The target is a diguanylate cyclase from Gammaproteobacteria.

Target sequence: MYIESHFQMMAKYNDRMNNQILSVVESLSPIDLTENKGAYFKSIIGTLNHILVGDIIWLSRFNLHSESYVSLKCVTTLPKPKSLSDVLYPDLKLYKCVRKKVDSALVNWLDKDINVSDFNRNLEYSNTAGIKSSRNFGELVSHLFNHQTHHRGQVSTLLNQMGHDIGATDFLYEIPEMSA

Starting minibinder: MDVYEWLLDVDLDKLDVDDPNSPEFLEVIKQGYEINPEQAFKVFNAFFPKFIKSKEELKELYDKAVSQ

Here is the predicted structure of the unmutated complex.
Amino acid sequence: MYIESHFQMMAKYNDRMNNQILSVVESLSPIDLTENKGAYFKSIIGTLNHILVGDIIWLSRFNLHSESYVSLKCVTTLPKPKSLSDVLYPDLKLYKCVRKKVDSALVNWLDKDINVSDFNRNLEYSNTAGIKSSRNFGELVSHLFNHQTHHRGQVSTLLNQMGHDIGATDFLYEIPEMSA
Amino acid sequence: MDVYEWLLDVDLDKLDVDDPNSPEFLEVIKQGYEINPEQAFKVFNAFFPKFIKSKEELKELYDKAVSQ
Repeated sequence: MYIESHFQMMAKYNDRMNNQILSVVESLSPIDLTENKGAYFKSIIGTLNHILVGDIIWLSRFNLHSESYVSLKCVTTLPKPKSLSDVLYPDLKLYKCVRKKVDSALVNWLDKDINVSDFNRNLEYSNTAGIKSSRNFGELVSHLFNHQTHHRGQVSTLLNQMGHDIGATDFLYEIPEMSA
Repeated sequence: MDVYEWLLDVDLDKLDVDDPNSPEFLEVIKQGYEINPEQAFKVFNAFFPKFIKSKEELKELYDKAVSQ
């Protein structure tokens, strides 16, 4: 398995999971969406915003890795989060709109803009405190998807405790079935 | 169809994020504004906060789009 095809499958998995979560979350009352349910980021909308904040931060950094990453340009115009717990989009309609555009950008970026050799170079970036780091770009892309999956697990648990099933969560469904 | 649903079908990849006066950008502004100005402001402020910080800035771009 090539690393680029793995990330392409992870981007499609992210898109499917966000659609499945949104289809359930859209039916929640405002109280159920915003109430502190005891998660690390408190509520369902708080956790969803944290995933999106992480994506905006990392995709904006990734945009610096190559001038050919044209699909990421639209992410770079989004508001910069003030903190990792910032609730940029407390309005679910606006959240959905931004989430879907970011998901589409992620799919397009990995399908069209990426050169496989990009994964073997280091990305240099600064955190919010101005501390510089240099880490392998492909491993940082892995971190983005791992971060998404971790926090979506928190959201699905909260929804399940409220009696809501988000459907199939297996990454298996992104893996092509091969004929004999 | 409201502005949120309409925007899902807009191809943002074809827009120059650094030029709000391009014909493509102005056409997107015009279409969203004509659907619902209040929703258009919320959406366009969220995606283009550099250019659209107020309802007045949005209206100026709309007026420009209509006049071209």

All structures and binding outcomes here are computed predictions, not measurements.

## Variant 1: position 13

The binder receives asparagine in place of Asp13, a loop residue hydrogen-bonded to target Asn108. The modelled interface improves, and this becomes the working design. Asn13 lies against target Ser71 instead; a neutral amide may suit this spot better than a charge.

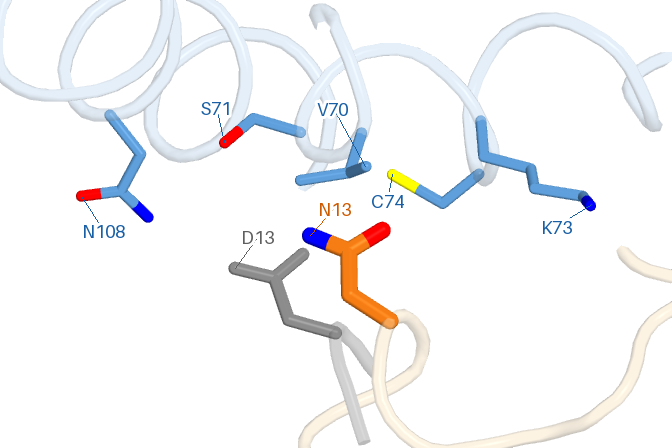
Asparagine (orange) in place of Asp13 (gray), with target Ser71, Lys73, Cys74 and Asn108 in blue. Dashes in these pictures mark polar contacts in a single prediction; the discussion ignores those that don't recur across predictions.

## Variant 2: positions 9, 18, 43

Alanine replaces both Asp9 and Val43, which graze target Lys101 and Leu94 respectively, and glutamate replaces Asp18, which has no stable partner. The combination is computed to be unfavorable. Unchanged contacts leave the result unexplained.

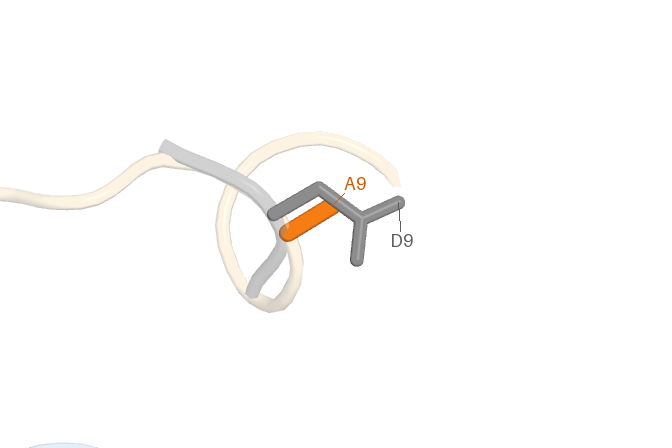
Alanine in place of Asp9, with no target residue close enough to draw.

## Variant 3: positions 2, 7

Leucine replaces Asp2, which forms a salt bridge with target Lys93. Proline replaces Leu7, which touches target Cys97 and makes a backbone hydrogen bond to Lys101. The modelled interface deteriorates sharply, and the binder cannot be placed reliably. Proline may distort helix 1, though losing the charge could also matter.

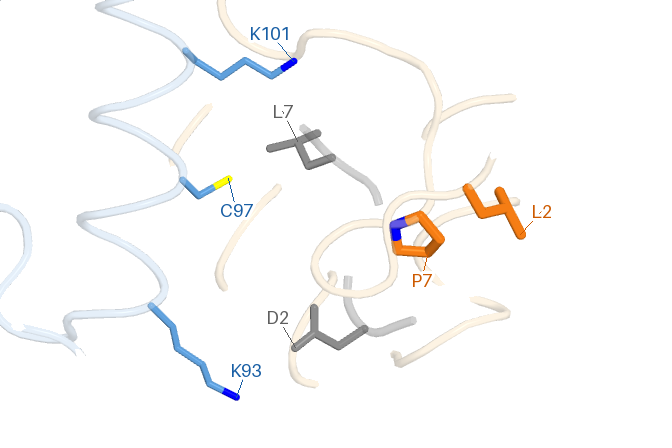
Proline for Leu7 and leucine for Asp2, overlaid on the earlier pose beside target Lys93, Cys97 and Lys101.

## Variant 4: positions 4, 43

Leucine goes in place of both Tyr4, which rests against target Lys93 and Leu94, and Val43, which grazes Leu94. The calculation strongly disfavors the pair. No dependable binding mode emerges, perhaps because helix 1 needs the aromatic ring or helix 3 accommodates leucine poorly.

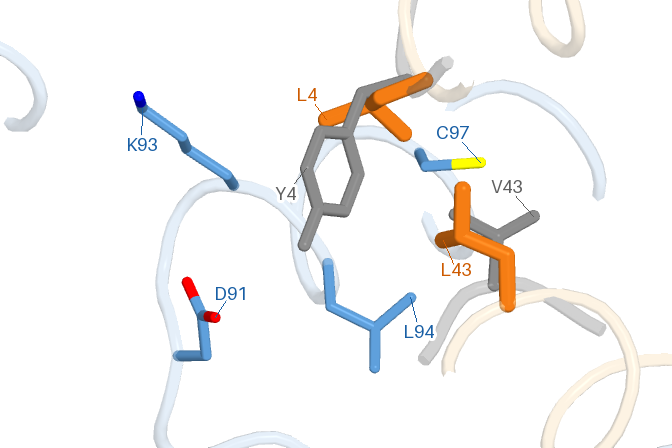
Leucines for Tyr4 and Val43, with target Lys93, Leu94 and Cys97.

## Variant 5: positions 12, 46

Isoleucine replaces Leu12, a loop residue touching target Lys101, and serine replaces Ala46, which meets target Leu94 from helix 3. This is predicted to be deleterious. Both contacts persist, and Ser46 adds a hydrogen bond to target Tyr89. That bond may not repay burying a hydroxyl, or isoleucine may fit the loop less well.

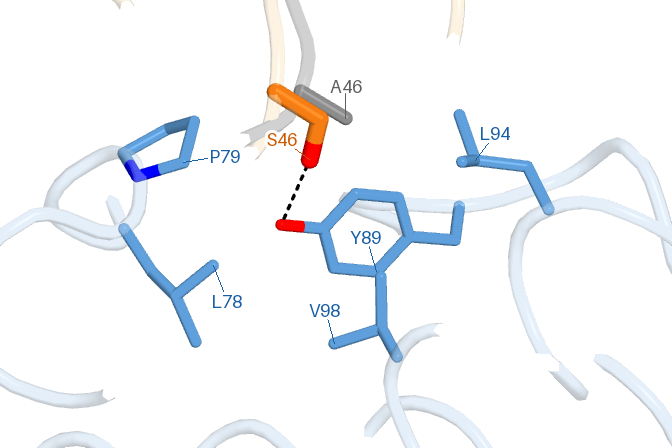
Serine in place of Ala46, with target Tyr89, Leu94 and Val98.

## Variant 6: positions 7, 17, 45

Phenylalanine replaces both Leu7, beside target Cys97 and Lys101, and Val17, which touches target Thr77. Glutamate replaces Asn45, which makes no lasting contact. The variant is superior by the score and becomes the working design.

Phe7 lies along target Lys101, keeping the backbone bond, while Phe17 spans target Lys73, Cys74 and Thr77. Binder Leu12 reaches Cys74, and binder Asp18 forms a salt bridge with Lys73. The rings plausibly bury more surface, but no single change can be credited.

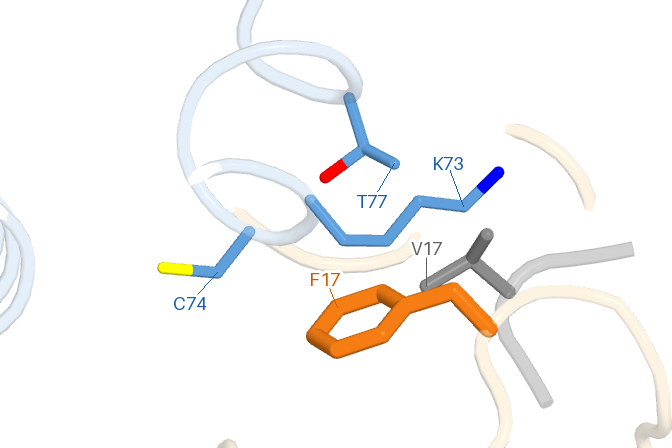
Phenylalanine in place of Val17, with target Lys73, Cys74 and Thr77.

## Variant 7: position 50

Glutamate goes in place of Lys50, a loop residue without a stable target partner. The change is predicted to be neutral and is not kept. Glu50 also finds no partner, which probably explains why reversing the charge matters little.

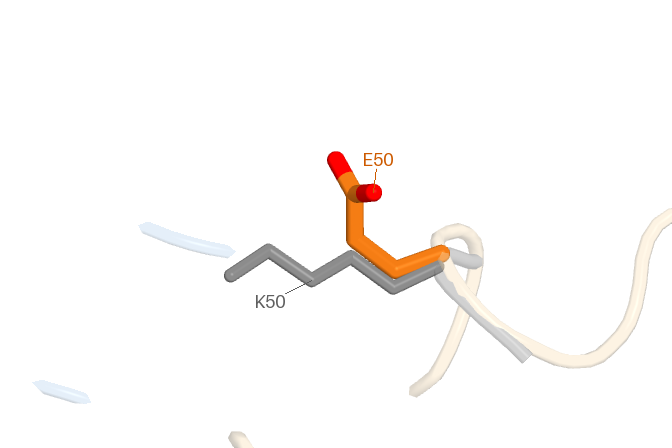
Glutamate in place of Lys50, with no target residue within drawing range.

## Variant 8: positions 8, 10, 46

Valine replaces Leu8, which touches target Cys97 and Lys100, and tryptophan replaces Val10; both original residues hydrogen-bond to target Lys101 through the backbone. Leucine replaces Ala46, beside target Leu94. The result is computed to be highly unfavorable.

Leu46 gains contacts with target Thr77, Pro79 and Tyr89, but binder positions 8 and 47 lose Cys97. Extra bulk at 46 and a shorter side chain at 8 may loosen the central packing.

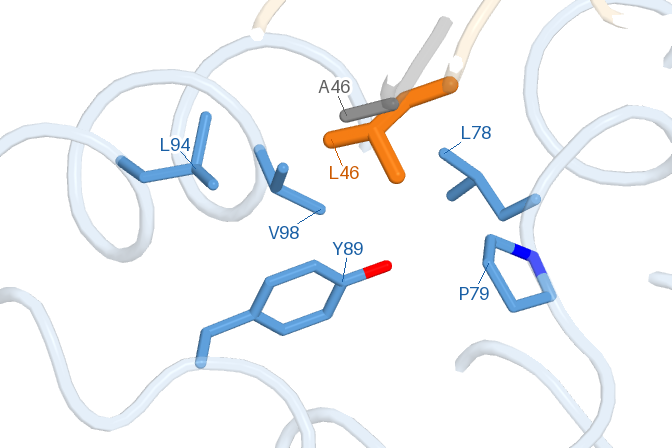
Leucine in place of Ala46, with target Pro79, Tyr89 and Leu94.

## Variant 9: positions 8, 18, 47

Tyrosine replaces Leu8, beside target Cys97 and Lys100, and glutamate replaces Asp18, the partner of target Lys73. Aspartate replaces Phe47, which sits among target Leu78, Cys97, Val98 and Lys101. The variant is far inferior by the score, with no reliable placement. Burying a carboxylate in this largely nonpolar pocket is a likely cause, though not isolated.

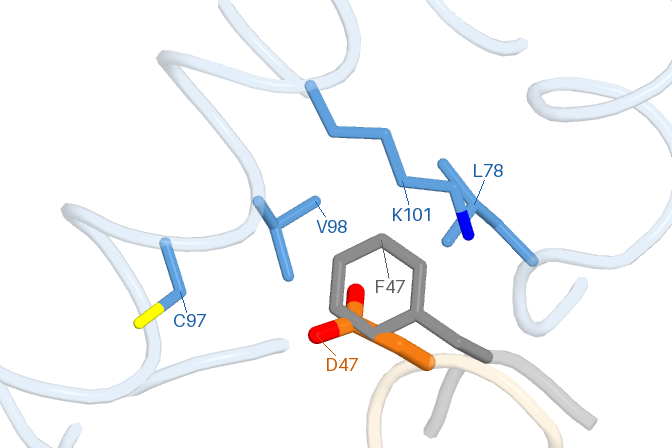
Aspartate in place of Phe47, with target Leu78, Cys97, Val98 and Lys101.

## Variant 10: position 47

Methionine goes in place of Phe47, which fills that pocket and makes a backbone hydrogen bond to target Thr77. The modelled interface deteriorates. Met47 retains Leu78, Val98 and Lys101 but loses Cys97 and the bond, suggesting a poorer fit in this setting.

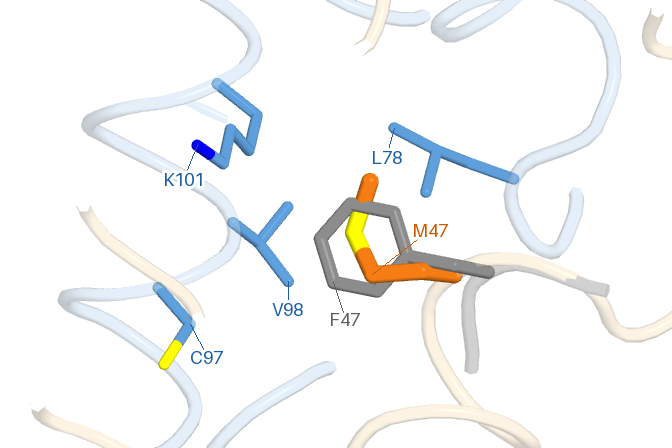
Methionine in place of Phe47, with target Leu78, Cys97, Val98 and Lys101.

## Variant 11: positions 47, 50

Methionine replaces the pocket residue Phe47, and glutamate replaces the unpartnered Lys50. The calculation disfavors the pair. Met47 sheds the same contacts as before, and Glu50 only brushes target Thr77. Binder Pro49 gains target Leu78 and Pro79, while binder Ala46 loses Leu94. Glutamate apparently cannot offset the altered pocket fit.

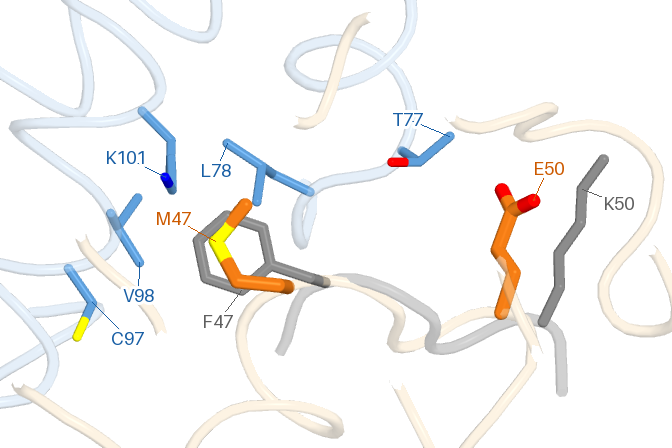
Methionine for Phe47 and glutamate for Lys50, with target Thr77, Leu78 and Val98.

## Variant 12: positions 47, 49

Methionine replaces the pocket residue Phe47, and glycine replaces Pro49, a loop residue resting on target Thr77. The calculation favors the pair, which enters the working design.

Gly49 hydrogen-bonds to Thr77, backbone to backbone. Met47 keeps its own Thr77 bond and reaches target Cys74. Binder Lys42 and Ala46 gain target Leu94 and Tyr89 respectively, although binder Asp2 loses its salt bridge and Leu12 leaves Cys74. Since methionine alone is disfavored, glycine makes the difference, probably by letting the loop settle closer and supplying the amide hydrogen that proline lacks.

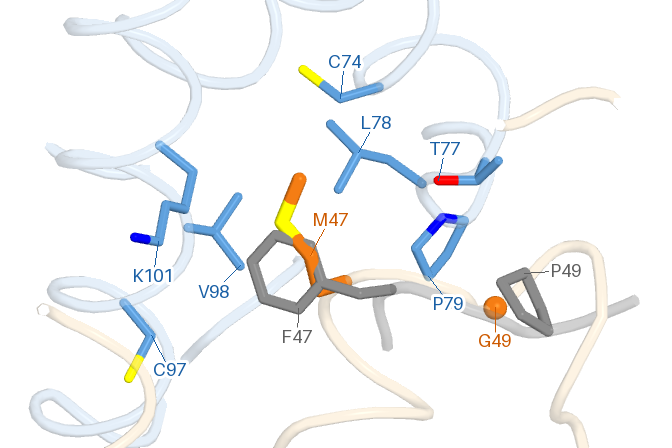
Methionine for Phe47 and glycine for Pro49, with target Cys74, Thr77, Leu78 and Val98.

## Variant 13: positions 7, 12

Aspartate replaces both Phe7, which touches target Cys97 and Lys101, and Leu12, also against Lys101. This is predicted to be severely deleterious, and no credible complex emerges. Despite its charge, Lys101 seems to need nonpolar neighbors along its hydrocarbon stem.

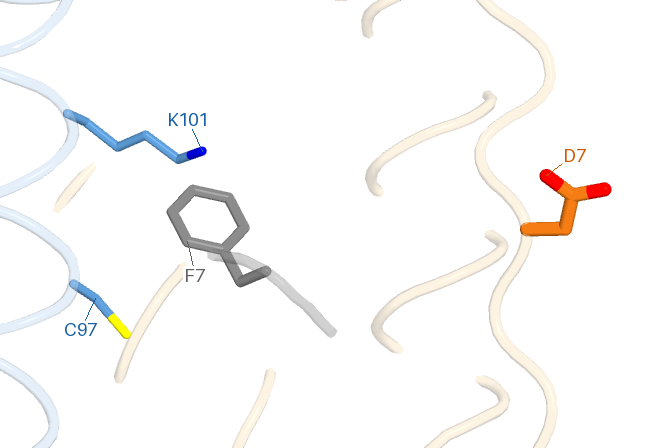
Aspartate for Phe7, overlaid on the earlier pose beside target Cys97 and Lys101.

## Variant 14: positions 10, 47, 65

Alanine replaces Val10, backbone-bonded to target Lys101; phenylalanine replaces Met47 in the pocket; and isoleucine replaces Ala65, unpartnered in helix 4. The modelled interface deteriorates greatly.

Position 47 loses target Cys74, and binder Lys42 and Ala46 lose Leu94 and Tyr89, while binder Asp2 and Leu12 regain their earlier contacts. Phenylalanine may restore the older arrangement, though the other changes could contribute.

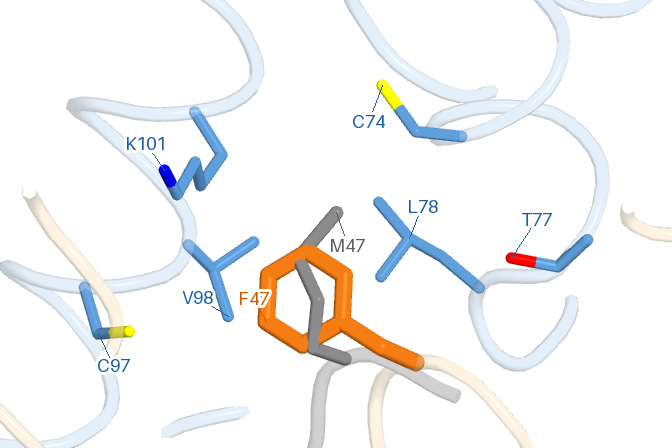
Phenylalanine in place of Met47, with target Cys74, Leu78, Val98 and Lys101.

## Variant 15: positions 4, 48, 50

Tryptophan replaces Tyr4, which covers target Lys93, Leu94 and Cys97. Tyrosine replaces Phe48, which grazes target Thr77, and histidine replaces Lys50, now backbone-bonded to Thr77. By the score, the variant is far inferior.

Tyr48 and His50 both touch Thr77, but binder positions 4 and 8 lose target Cys97, Ala46 loses Leu94, and Met47 loses Cys74. The larger indole may wedge the surfaces apart.

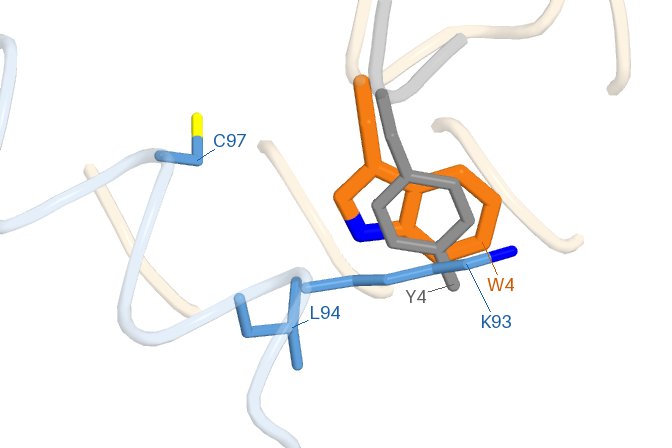
Tryptophan in place of Tyr4, with target Lys93, Leu94 and Cys97.

## Variant 16: positions 7, 42, 51

Tyrosine replaces both Phe7, against target Cys97 and Lys101, and Phe51, against target Thr77. Glutamine replaces Lys42, beside target Leu94. Together they are computed to be unfavorable. Positions 42 and 51 keep their partners, but binder Tyr7, Ala46 and Met47 lose target Cys97, Leu94 and Cys74 respectively. Added hydroxyls may disturb the close packing.

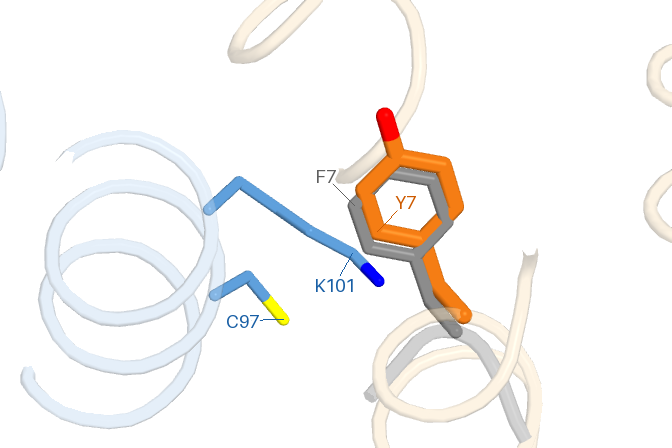
Tyrosine in place of Phe7, with target Cys97 and Lys101.

## Variant 17: positions 8, 43, 45

Methionine replaces Leu8, against target Cys97 and Lys100. Isoleucine replaces Val43 and arginine replaces Glu45, residues that skim target Leu94 and Pro79 respectively. The set is disfavored by the calculation. Met8 preserves the leucine's contacts, while Ile43 settles against Leu94, possibly displacing binder Ala46, which loses that contact.

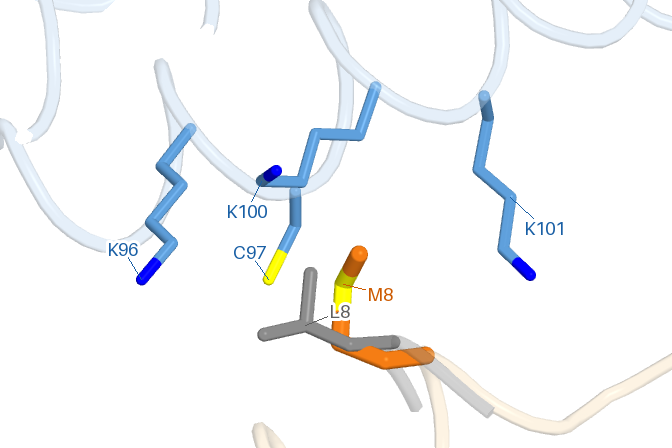
Methionine in place of Leu8, with target Cys97, Lys100 and Lys101.

## Variant 18: positions 8, 12, 13

Arginine replaces Leu8, beside target Cys97 and Lys100; glycine replaces Leu12, against target Lys101; and tyrosine replaces Asn13, now hydrogen-bonded to target Asn108. The predicted effect is strongly deleterious, leaving the binder's position uncertain. Repulsion from the lysines, a looser loop and crowding could each contribute.

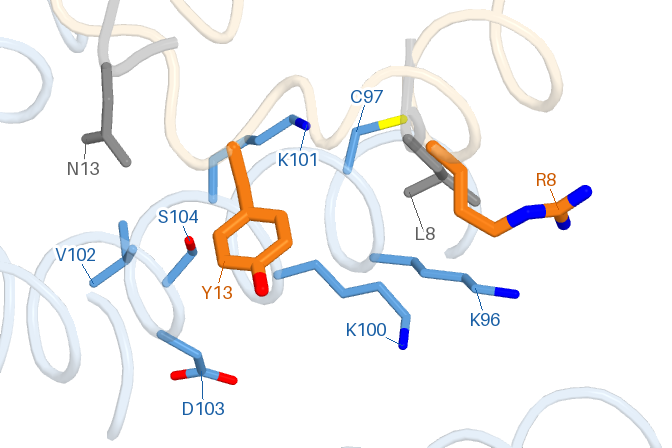
Tyrosine for Asn13 and arginine for Leu8, overlaid on the earlier pose beside target Cys97, Lys100 and Lys101.

## What the predictions favor

Variant 12 is the best design overall, far superior to the start by the score. It carries Phe7, Asn13, Phe17, Glu45, Met47 and Gly49.

Final sequence: MDVYEWFLDVDLNKLDFDDPNSPEFLEVIKQGYEINPEQAFKVFEAMFGKFIKSKEELKELYDKAVSQ

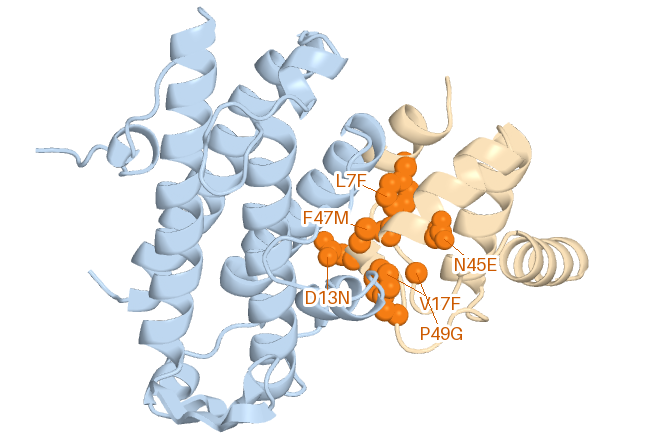
The final complex, with the target pale blue, the binder pale orange and changed side chains as orange spheres.

The predictions favor largely nonpolar cover for the target helix from Lys93 to Lys101, supplied by binder Tyr4, Phe7, Leu8 and Leu12, with backbone hydrogen bonds to Lys101. In the binder's adjoining loop, they favor neutral Asn13 near target Asn108, aromatic Phe17 over Cys74, and acidic Asp18 beside Lys73.

Binder position 46 appears to suit a small, nonpolar residue. Position 47 calls for a hydrophobic one, with methionine favored only alongside Gly49, whose loop hydrogen-bonds to the backbone of target Thr77.

The features to avoid are inferred from combined changes: proline in helix 1, charges at binder positions 7, 8, 12 or 47, leucine or tryptophan in place of Tyr4, and added bulk or polarity at 46.